# Side-chain replacements in a nanobody against ClpS

The target is the Clp protease adaptor ClpS from Bacteroidota: MGRNVTRQNPDSHHLADCQNGEERFLILHNDNVNTFDHVIDSLIEICDHDPVQAEQCAFITHHNGKCDVRKGDLETLKPQRDALLNRGLQVTID

The starting nanobody, numbered sequentially like the target, is: QLQLVESGGGLVQPGGSLRLSCEASGFAVSSSYMGWYRQAPGKQRELVAYILPLGATDYADSVKGRFTISRDNAKNTVYLQMNSLRPEDTAIYYCAKFGWSIGGRTPDYWGKGTPVTVSS

This is the structural model for those sequences.
């Protein structure tokens, strides 16, 4: 059921960093406060989801309790986590 | 009030096909998160398929390639086309509507269910 559609980000500008290229995941968790619409808008605006991807991630979060919504390094994911937290969503990295 | 009325269940031989229908009233299926669940004797209800407002669908692994969820917005109806049926598909099938909140893990409304029996 439900799938994460986040693409692998292979952008390491040093080949040796592929093993050390720490891929982290931005994880959205369900909660009893936020609406599907608010989650979807936030994923589109902050995580650069297309609407279908955002809608499906919101549903996966509801049904499975959580969904990875982006992958990347910590420097990329931290601003997105902070923006989602500012919107009242429950998010973690890894 | 909100109602979900399932139909189309019955007895079928293995390898056969059935189409379940879920007629909704009190809300628009076109803007709703809809799903089909099933419950086999002695088991918990499991999500079989879902269809989202923008048209995305997905399926339980056990039914992928055999079942297709769809909807007809003009008839306010959701369908489950079940092909290549197996005895393991024997269950009561329920139409479900999810609520507004991301919270919880279950639908807000269920139909009464339509029984499907697959036996040789």
């Amino acid at each position: 059921m439900g799938r994460n559609v986040t693409r692998q980000n292979p952008d390491s500008h040093h080949l040796a960093d592929c093993q050390n290229g720490e891929e982290r995941f931005l994880i959205l968790h369900n909660d009893n406060v936020n609406t599907f619409d608010h989650v979807i808008d936030s994923l589109i605006e902050i995580c650069d989801h297309d609407p279908v991807q955002a809608e499906q991630c919101a549903f996966i979060t509801h049904h499975n309790g959580k969904c990875d919504v982006r992958k990347g390094d910590l420097e990329t994911l931290k601003p997105q986590r902070d923006a989602l937290l500012n919107r009242g969503l429950q998010v973690t990295i890894d | 009030q909100l109602q979900l009325v399932e139909s189309g269940g019955g007895l079928v031989q293995p390898g056969g096909s059935l189409r379940l229908s879920c007629e909704a009233s009190g809300f628009a299926v076109s803007s709703s998160y809809m799903g089909w669940y099933r419950q086999a004797p002695g088991k918990q209800r499991e999500l079989v398929a879902y269809i989202l407002p923008l048209g995305a669908t997905d399926y339980a692994d056990s039914v992928k390639g055999r079942f297709t969820i769809s909807r007809d917005n003009a008839k306010n109806t959701v369908y489950l086309q079940m092909n290549s049926l197996r005895p393991e598909d024997t269950a009561i099938y329920y139409c479900a509507k999810f609520g507004w909140s991301i919270g919880g893990r279950t639908p807000d409304y269920w139909g009464k269910g339509t029984p499907v029996t697959v036996s040789s």

All structures and outcomes here are computed predictions, with no laboratory measurement behind them.

## Design 1: p.Tyr33Ile

Would p.Tyr33Ile in CDR1 strengthen the binder's grip?

Result: Yes, it strengthens predicted binding. Tyrosine lies against target Phe36 and Glu55, whereas isoleucine contacts Phe36 and Phe59. A compact hydrocarbon side chain probably suits these two rings better. This design becomes the reference, the running best on which the next is built and judged.

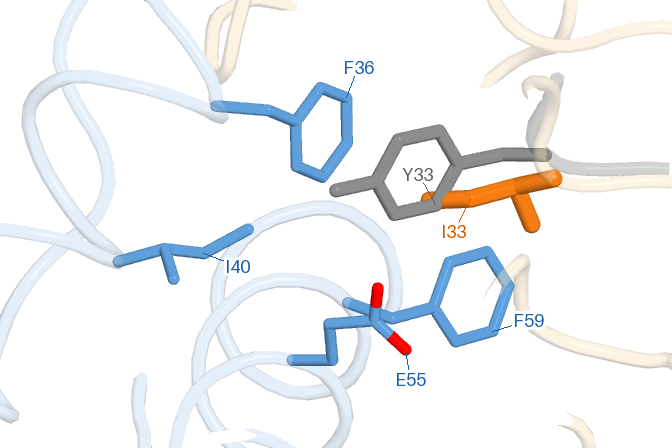
Binder p.Tyr33Ile, old side chain gray and new orange, with target Phe36, Ile40, Glu55 and Phe59 in blue. Here and below, any dashes link polar atoms that lie close in one sampled model; only those that persist from model to model count as bonds in the text.

## Design 2: p.Pro53Val/p.Asp58Gly

Is this CDR2 variant a weaker or stronger partner for ClpS?

Result: Far weaker, the prediction says. In the reference, Pro53 rests on target Glu55 and Asp58 grazes target Gln56. The variant cannot be placed reliably, so contacts do not explain the loss. Neither replacement is kept.

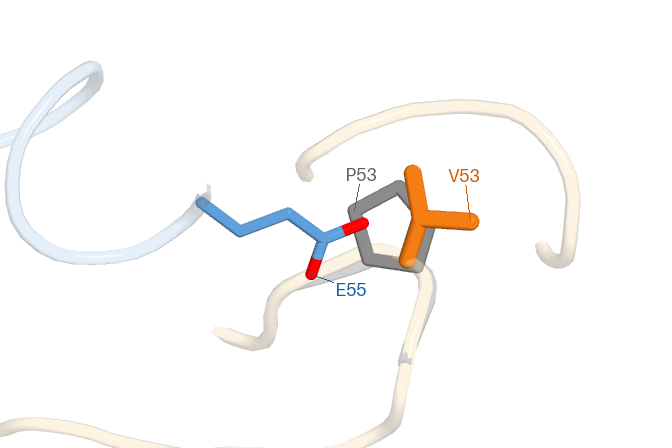
Binder p.Pro53Val, laid onto the reference pose beside target Glu55.

## Design 3: p.Pro53Val/p.Ile102Leu

Is binding better after p.Pro53Val/p.Ile102Leu, or not?

Result: No, it is predicted to be much worse. Ile102 in CDR3 nestles among target Asp31, Asn34, Phe36, Val39, Ala58 and His62. Leucine branches differently and may fit this pocket poorly, but the variant's position is uncertain and two residues change together. Both replacements are dropped.

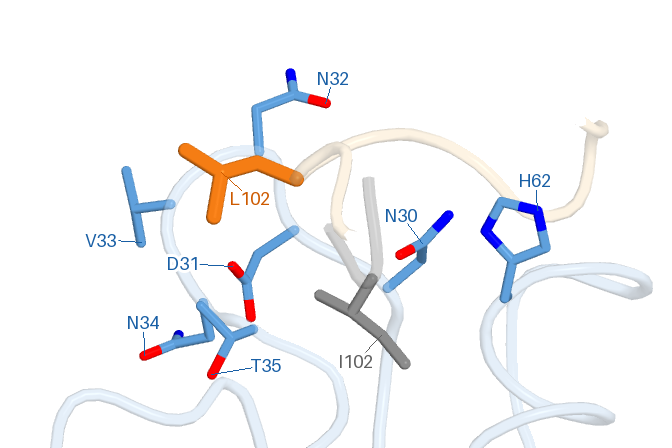
Binder p.Ile102Leu, laid onto the reference pose near target Asn30 through Thr35 and His62.

## Design 4: p.Trp100Lys

What does p.Trp100Lys in CDR3 do to binding?

Result: It enhances modelled binding. Either residue forms the same backbone-to-backbone hydrogen bond with target Phe36, leaving the gain unexplained by contacts. A positive charge may suit this acidic target. Lys100 joins the reference.

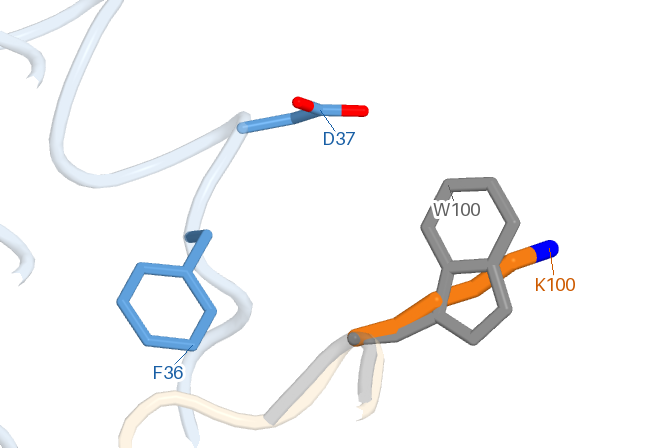
Binder p.Trp100Lys with target Phe36 and Asp37.

## Design 5: p.Leu52Thr/p.Ile102Leu

How does p.Leu52Thr/p.Ile102Leu change binding?

Result: It erodes predicted binding. Leu52 in CDR2 spans target Glu55, Gln56 and Phe59; threonine keeps only Glu55, adding a hydrogen bond to it. Leu102 gains target Asn30 but loses packing against Asp31, Asn34, Ala58 and His62. Reduced packing at either site could be responsible, and the reference stands.

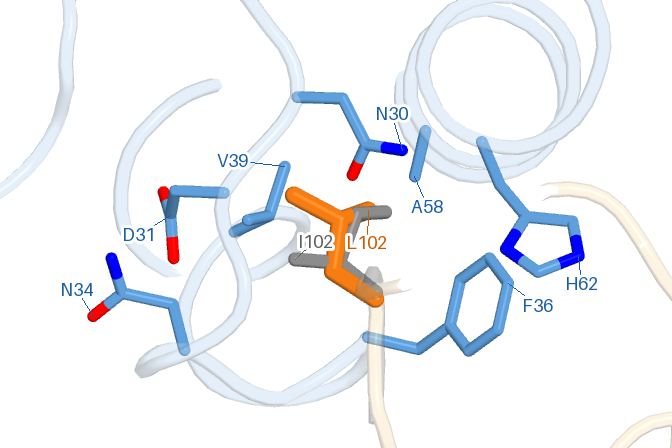
Binder p.Ile102Leu among target Asn30, Phe36, Val39, Ala58 and His62.

## Design 6: p.Gly99Ile/p.Gly104Asn

Would replacing these two CDR3 glycines tighten the grip?

Result: No, the predicted grip weakens sharply. Gly99 skims target Phe36, while the Gly104 backbone hydrogen-bonds to target Asn30, Asn32 and His62. The variant has no dependable bound structure, perhaps because side chains crowd or distort the loop. Both glycines stay.

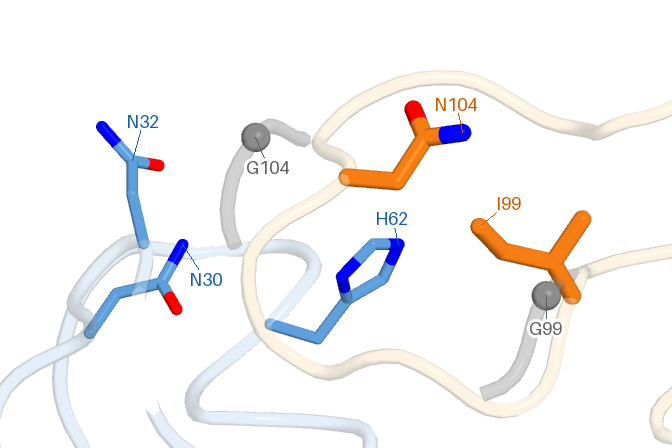
Binder p.Gly99Ile/p.Gly104Asn with target Asn30, Asn32 and His62.

## Design 7: p.Leu54Phe/p.Gly103Gln

Does p.Leu54Phe/p.Gly103Gln make a weaker or stronger partner?

Result: Much weaker, as modelled. Leu54 in CDR2 covers target Pro51, Val52 and Glu55, and the Gly103 backbone in CDR3 bonds to target Asp31 and His62. Extra bulk could disturb either site, but the variant's placement is too uncertain to tell. It is set aside.

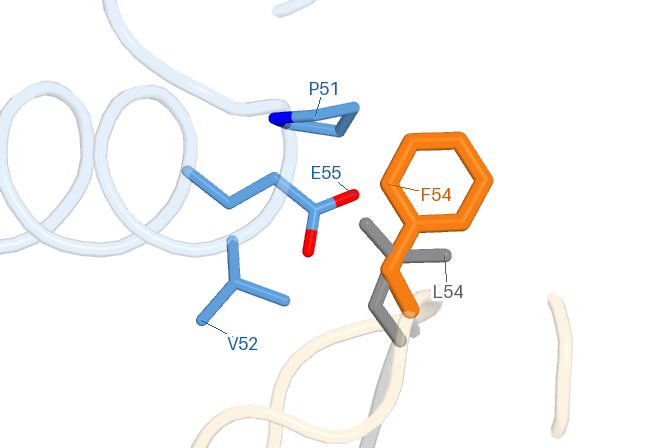
Binder p.Leu54Phe with target Pro51, Val52 and Glu55.

## Design 8: p.Phe98Met/p.Arg105Gln

Is binding better after these two CDR3 replacements?

Result: No, computed binding is worse. Met98 retains phenylalanine's contacts with target Phe59 and His62. Gln105, however, loses arginine's hydrogen bond to the target Asn64 backbone, and binder Thr106 loses its bond to target His62. The missing bonds or the missing ring could matter. Neither replacement is kept.

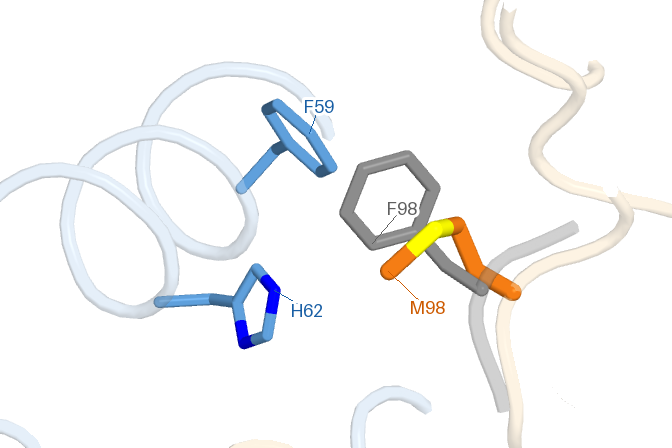
Binder p.Phe98Met with target Phe59 and His62.

## Design 9: p.Tyr50Lys

What does p.Tyr50Lys in CDR2 do to binding?

Result: It severely impairs predicted binding. Tyr50 lies against target Phe59, and with lysine no reliable complex emerges. A flexible, charged side chain is probably a poor cover for that aromatic surface. Tyrosine stays.

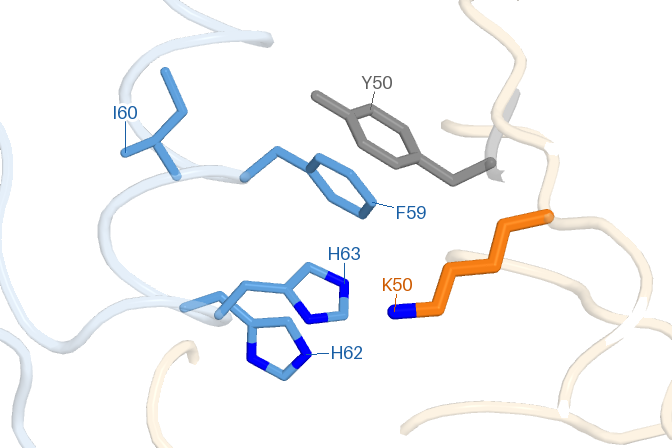
Binder p.Tyr50Lys with target Phe59, Ile60, His62 and His63.

## Design 10: p.Pro53Val/p.Thr106Gly

How does p.Pro53Val/p.Thr106Gly affect binding?

Result: It boosts predicted binding. Val53 exchanges proline's packing against target Glu55 for a backbone hydrogen bond, plausibly using the amide hydrogen that proline lacks. Gly106 in CDR3 keeps threonine's backbone bond to target His62. Both enter the reference, though neither earns the credit alone. Valine itself is evidently tolerated, despite designs 2 and 3.

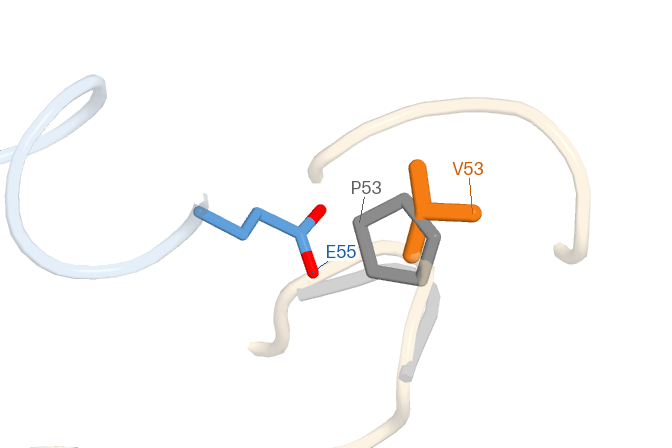
Binder p.Pro53Val beside target Glu55.

## Design 11: p.Leu52Glu

Would p.Leu52Glu strengthen the grip?

Result: No, the modelled grip is far weaker. Leucine's contacts with target Glu55, Gln56 and Phe59 give way to an uncertain binding position. Glutamate probably sacrifices nonpolar packing while repelling target Glu55. Leucine stays.

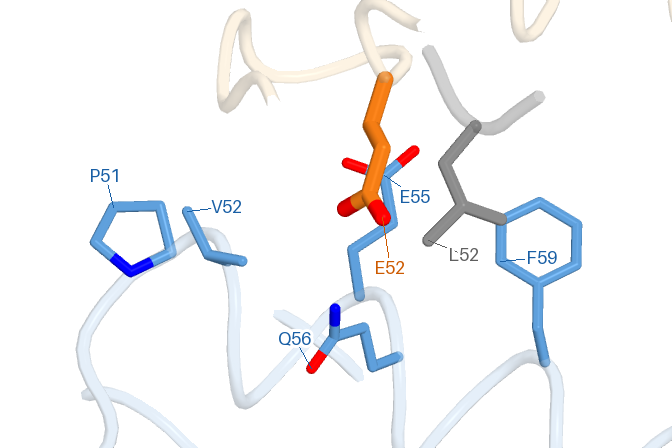
Binder p.Leu52Glu with target Glu55, Gln56 and Phe59.

## Design 12: p.Tyr50Met/p.Ile102Arg

Is the p.Tyr50Met/p.Ile102Arg variant a weaker or stronger partner?

Result: Far weaker, by prediction. Methionine removes the ring that meets target Phe59 and the hydroxyl that, in this reference, bonds to target Gln56. Arginine brings charge to a partly hydrophobic pocket. Either could hurt, but no trustworthy structure is available to show how. The reference stands.

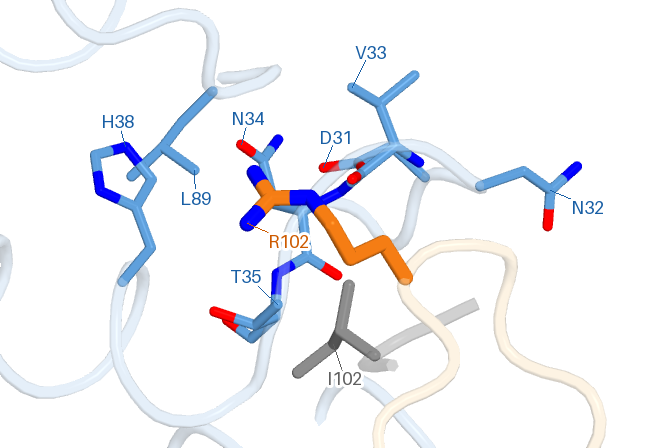
Binder p.Ile102Arg, laid onto the reference pose near target Asp31 through Thr35, His38 and Leu89.

## Design 13: p.Ile102Phe/p.Arg105Gly

Is binding better after p.Ile102Phe/p.Arg105Gly, or not?

Result: Yes, it is predicted to be better. Phe102 keeps the backbone bonds to target Asn34 and His62 and adds packing against target Asn30, Thr35 and Thr61, suggesting a fuller pocket. Gly105 gives up arginine's bond to target Asn64 and only brushes the surface. Both are carried forward.

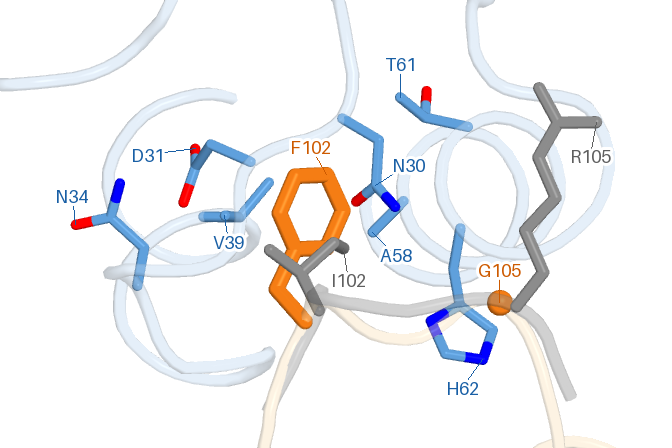
Binder p.Ile102Phe/p.Arg105Gly with target Asn30, Asn34, Val39, Thr61 and His62.

## Design 14: p.Phe102Ile

What does restoring isoleucine at binder position 102 do?

Result: It impairs computed binding. Packing against target Asn30, Thr35 and Thr61 disappears, and regained backbone hydrogen bonds apparently do not compensate. Because Gly105 remains, this comparison isolates the benefit of phenylalanine, which is retained.

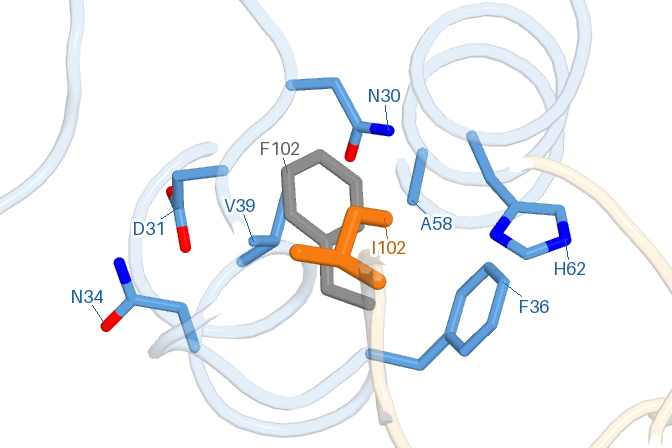
Binder p.Phe102Ile among target Asn30, Phe36, Val39, Ala58 and His62.

## Design 15: p.Ser101Ala/p.Phe102Tyr

How does this CDR3 pair change binding?

Result: It erodes modelled binding. Residue 101 touches the target only lightly either way. Tyr102 gains a hydrogen bond to the target His29 backbone but stops packing against target His62, which also loses its bond from binder Gly106. Accommodating the hydroxyl may cost more than it returns, although alanine could contribute. Neither is kept.

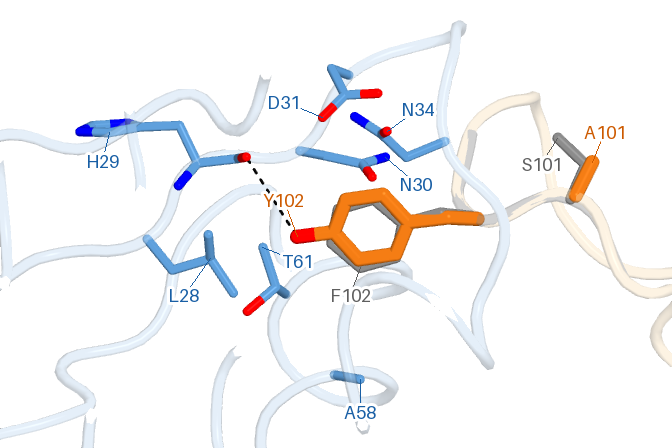
Binder p.Ser101Ala/p.Phe102Tyr with target Leu28, His29, Asn30 and Thr61.

## Design 16: p.Val53Lys/p.Ser101Asn

Would p.Val53Lys/p.Ser101Asn tighten the grip?

Result: No, predicted binding stays roughly where it is. Lys53 keeps the backbone bond to target Glu55 and adds a salt bridge to target Asp37, while Asn101 remains peripheral. Salt bridges often yield little where water competes, which may apply here. The reference is unchanged.

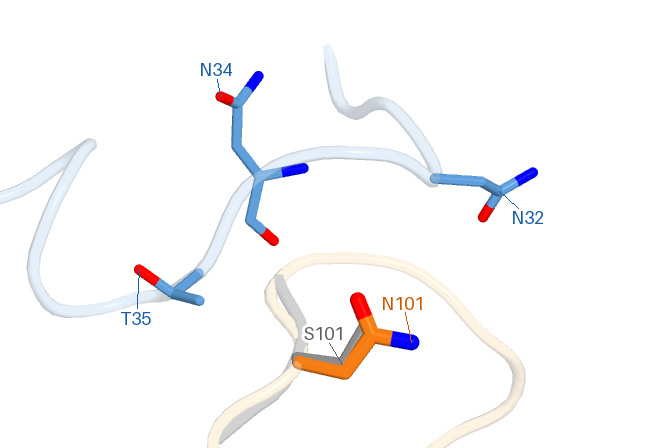
Binder p.Ser101Asn with target Asn32, Asn34 and Thr35.

## Design 17: p.Leu52Tyr/p.Asp58Asn

Does this CDR2 pair make a weaker or stronger partner?

Result: Much weaker, as computed. Tyr52 reaches the same target residues as leucine, but binder Tyr50 loses its hydrogen bond to target Gln56, and Asn58 loses aspartate's faint contact there. The larger ring may displace its neighbours, though these small changes hardly explain so large a loss. Both replacements are dropped.

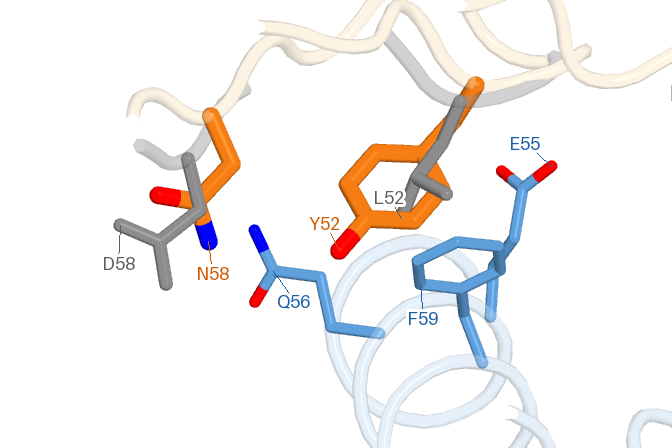
Binder p.Leu52Tyr/p.Asp58Asn with target Glu55, Gln56 and Phe59.

## Design 18: p.Phe98Tyr/p.Gly105Lys

Is binding better after p.Phe98Tyr/p.Gly105Lys?

Result: Not better; the prediction is about the same. Tyr98 preserves ring packing against target Phe59 and His62, and Lys105 finds no lasting partner. Neither is adopted.

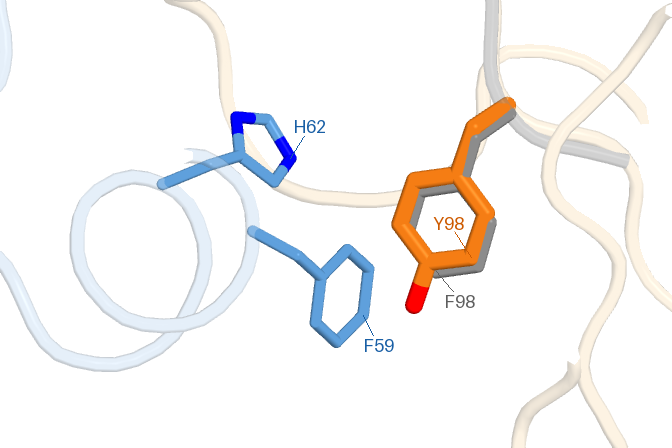
Binder p.Phe98Tyr with target Phe59 and His62.

## Design 19: p.Gly105Lys

What does p.Gly105Lys do on its own?

Result: It leaves predicted binding essentially unchanged. Glycine's glancing contacts with target Asn30 and His62 are lost at no apparent cost, suggesting that Tyr98 in design 18 is also neutral. Glycine stays.

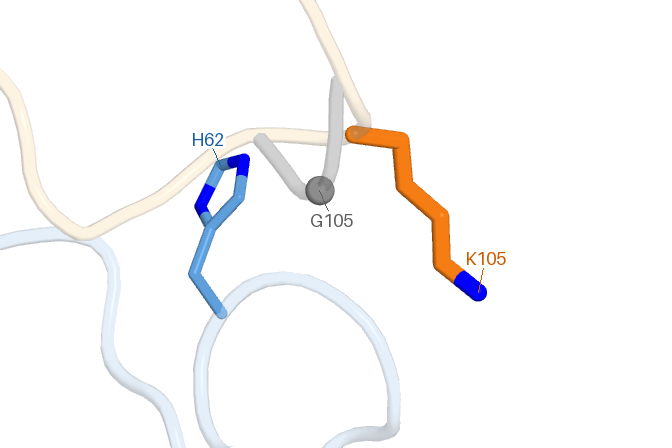
Binder p.Gly105Lys with target His62.

## What the predictions favor

Design 13 is the overall best, with far better predicted binding than the start. It carries p.Tyr33Ile/p.Pro53Val/p.Trp100Lys/p.Ile102Phe/p.Arg105Gly/p.Thr106Gly.

Its sequence is: QLQLVESGGGLVQPGGSLRLSCEASGFAVSSSIMGWYRQAPGKQRELVAYILVLGATDYADSVKGRFTISRDNAKNTVYLQMNSLRPEDTAIYYCAKFGKSFGGGGPDYWGKGTPVTVSS

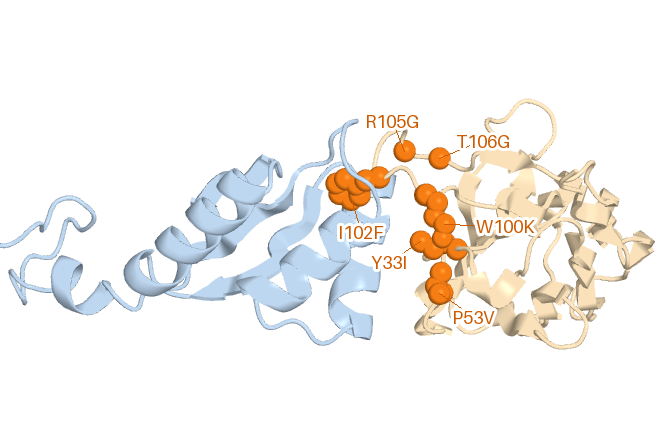
The final complex, target pale blue and binder pale orange, with side chains that differ from the start as orange spheres.

The predictions favor phenylalanine at binder position 102, filling the pocket lined by target Phe36, Val39, Ala58, Thr61 and His62. Around it, CDR3 attaches through backbone hydrogen bonds from Lys100, Gly103, Gly104 and Gly106.

Target Phe59 appears to want a hydrophobic surround, supplied by binder Ile33, framework Leu47, Tyr50, Leu52 and an aromatic ring at 98. Nearby, binder Leu54 covers target Pro51 and Val52, and the binder backbone at 53 and 54 bonds to target Glu55.

Lysine is favored over tryptophan at binder position 100 and tolerated at 53 and 105, but the predictions argue against lysine at 50 and glutamate at 52. Paired replacements also caution, less conclusively, against resizing Leu52, enlarging Leu54, adding side chains at glycines 99, 103 and 104, or placing leucine, arginine or tyrosine at 102.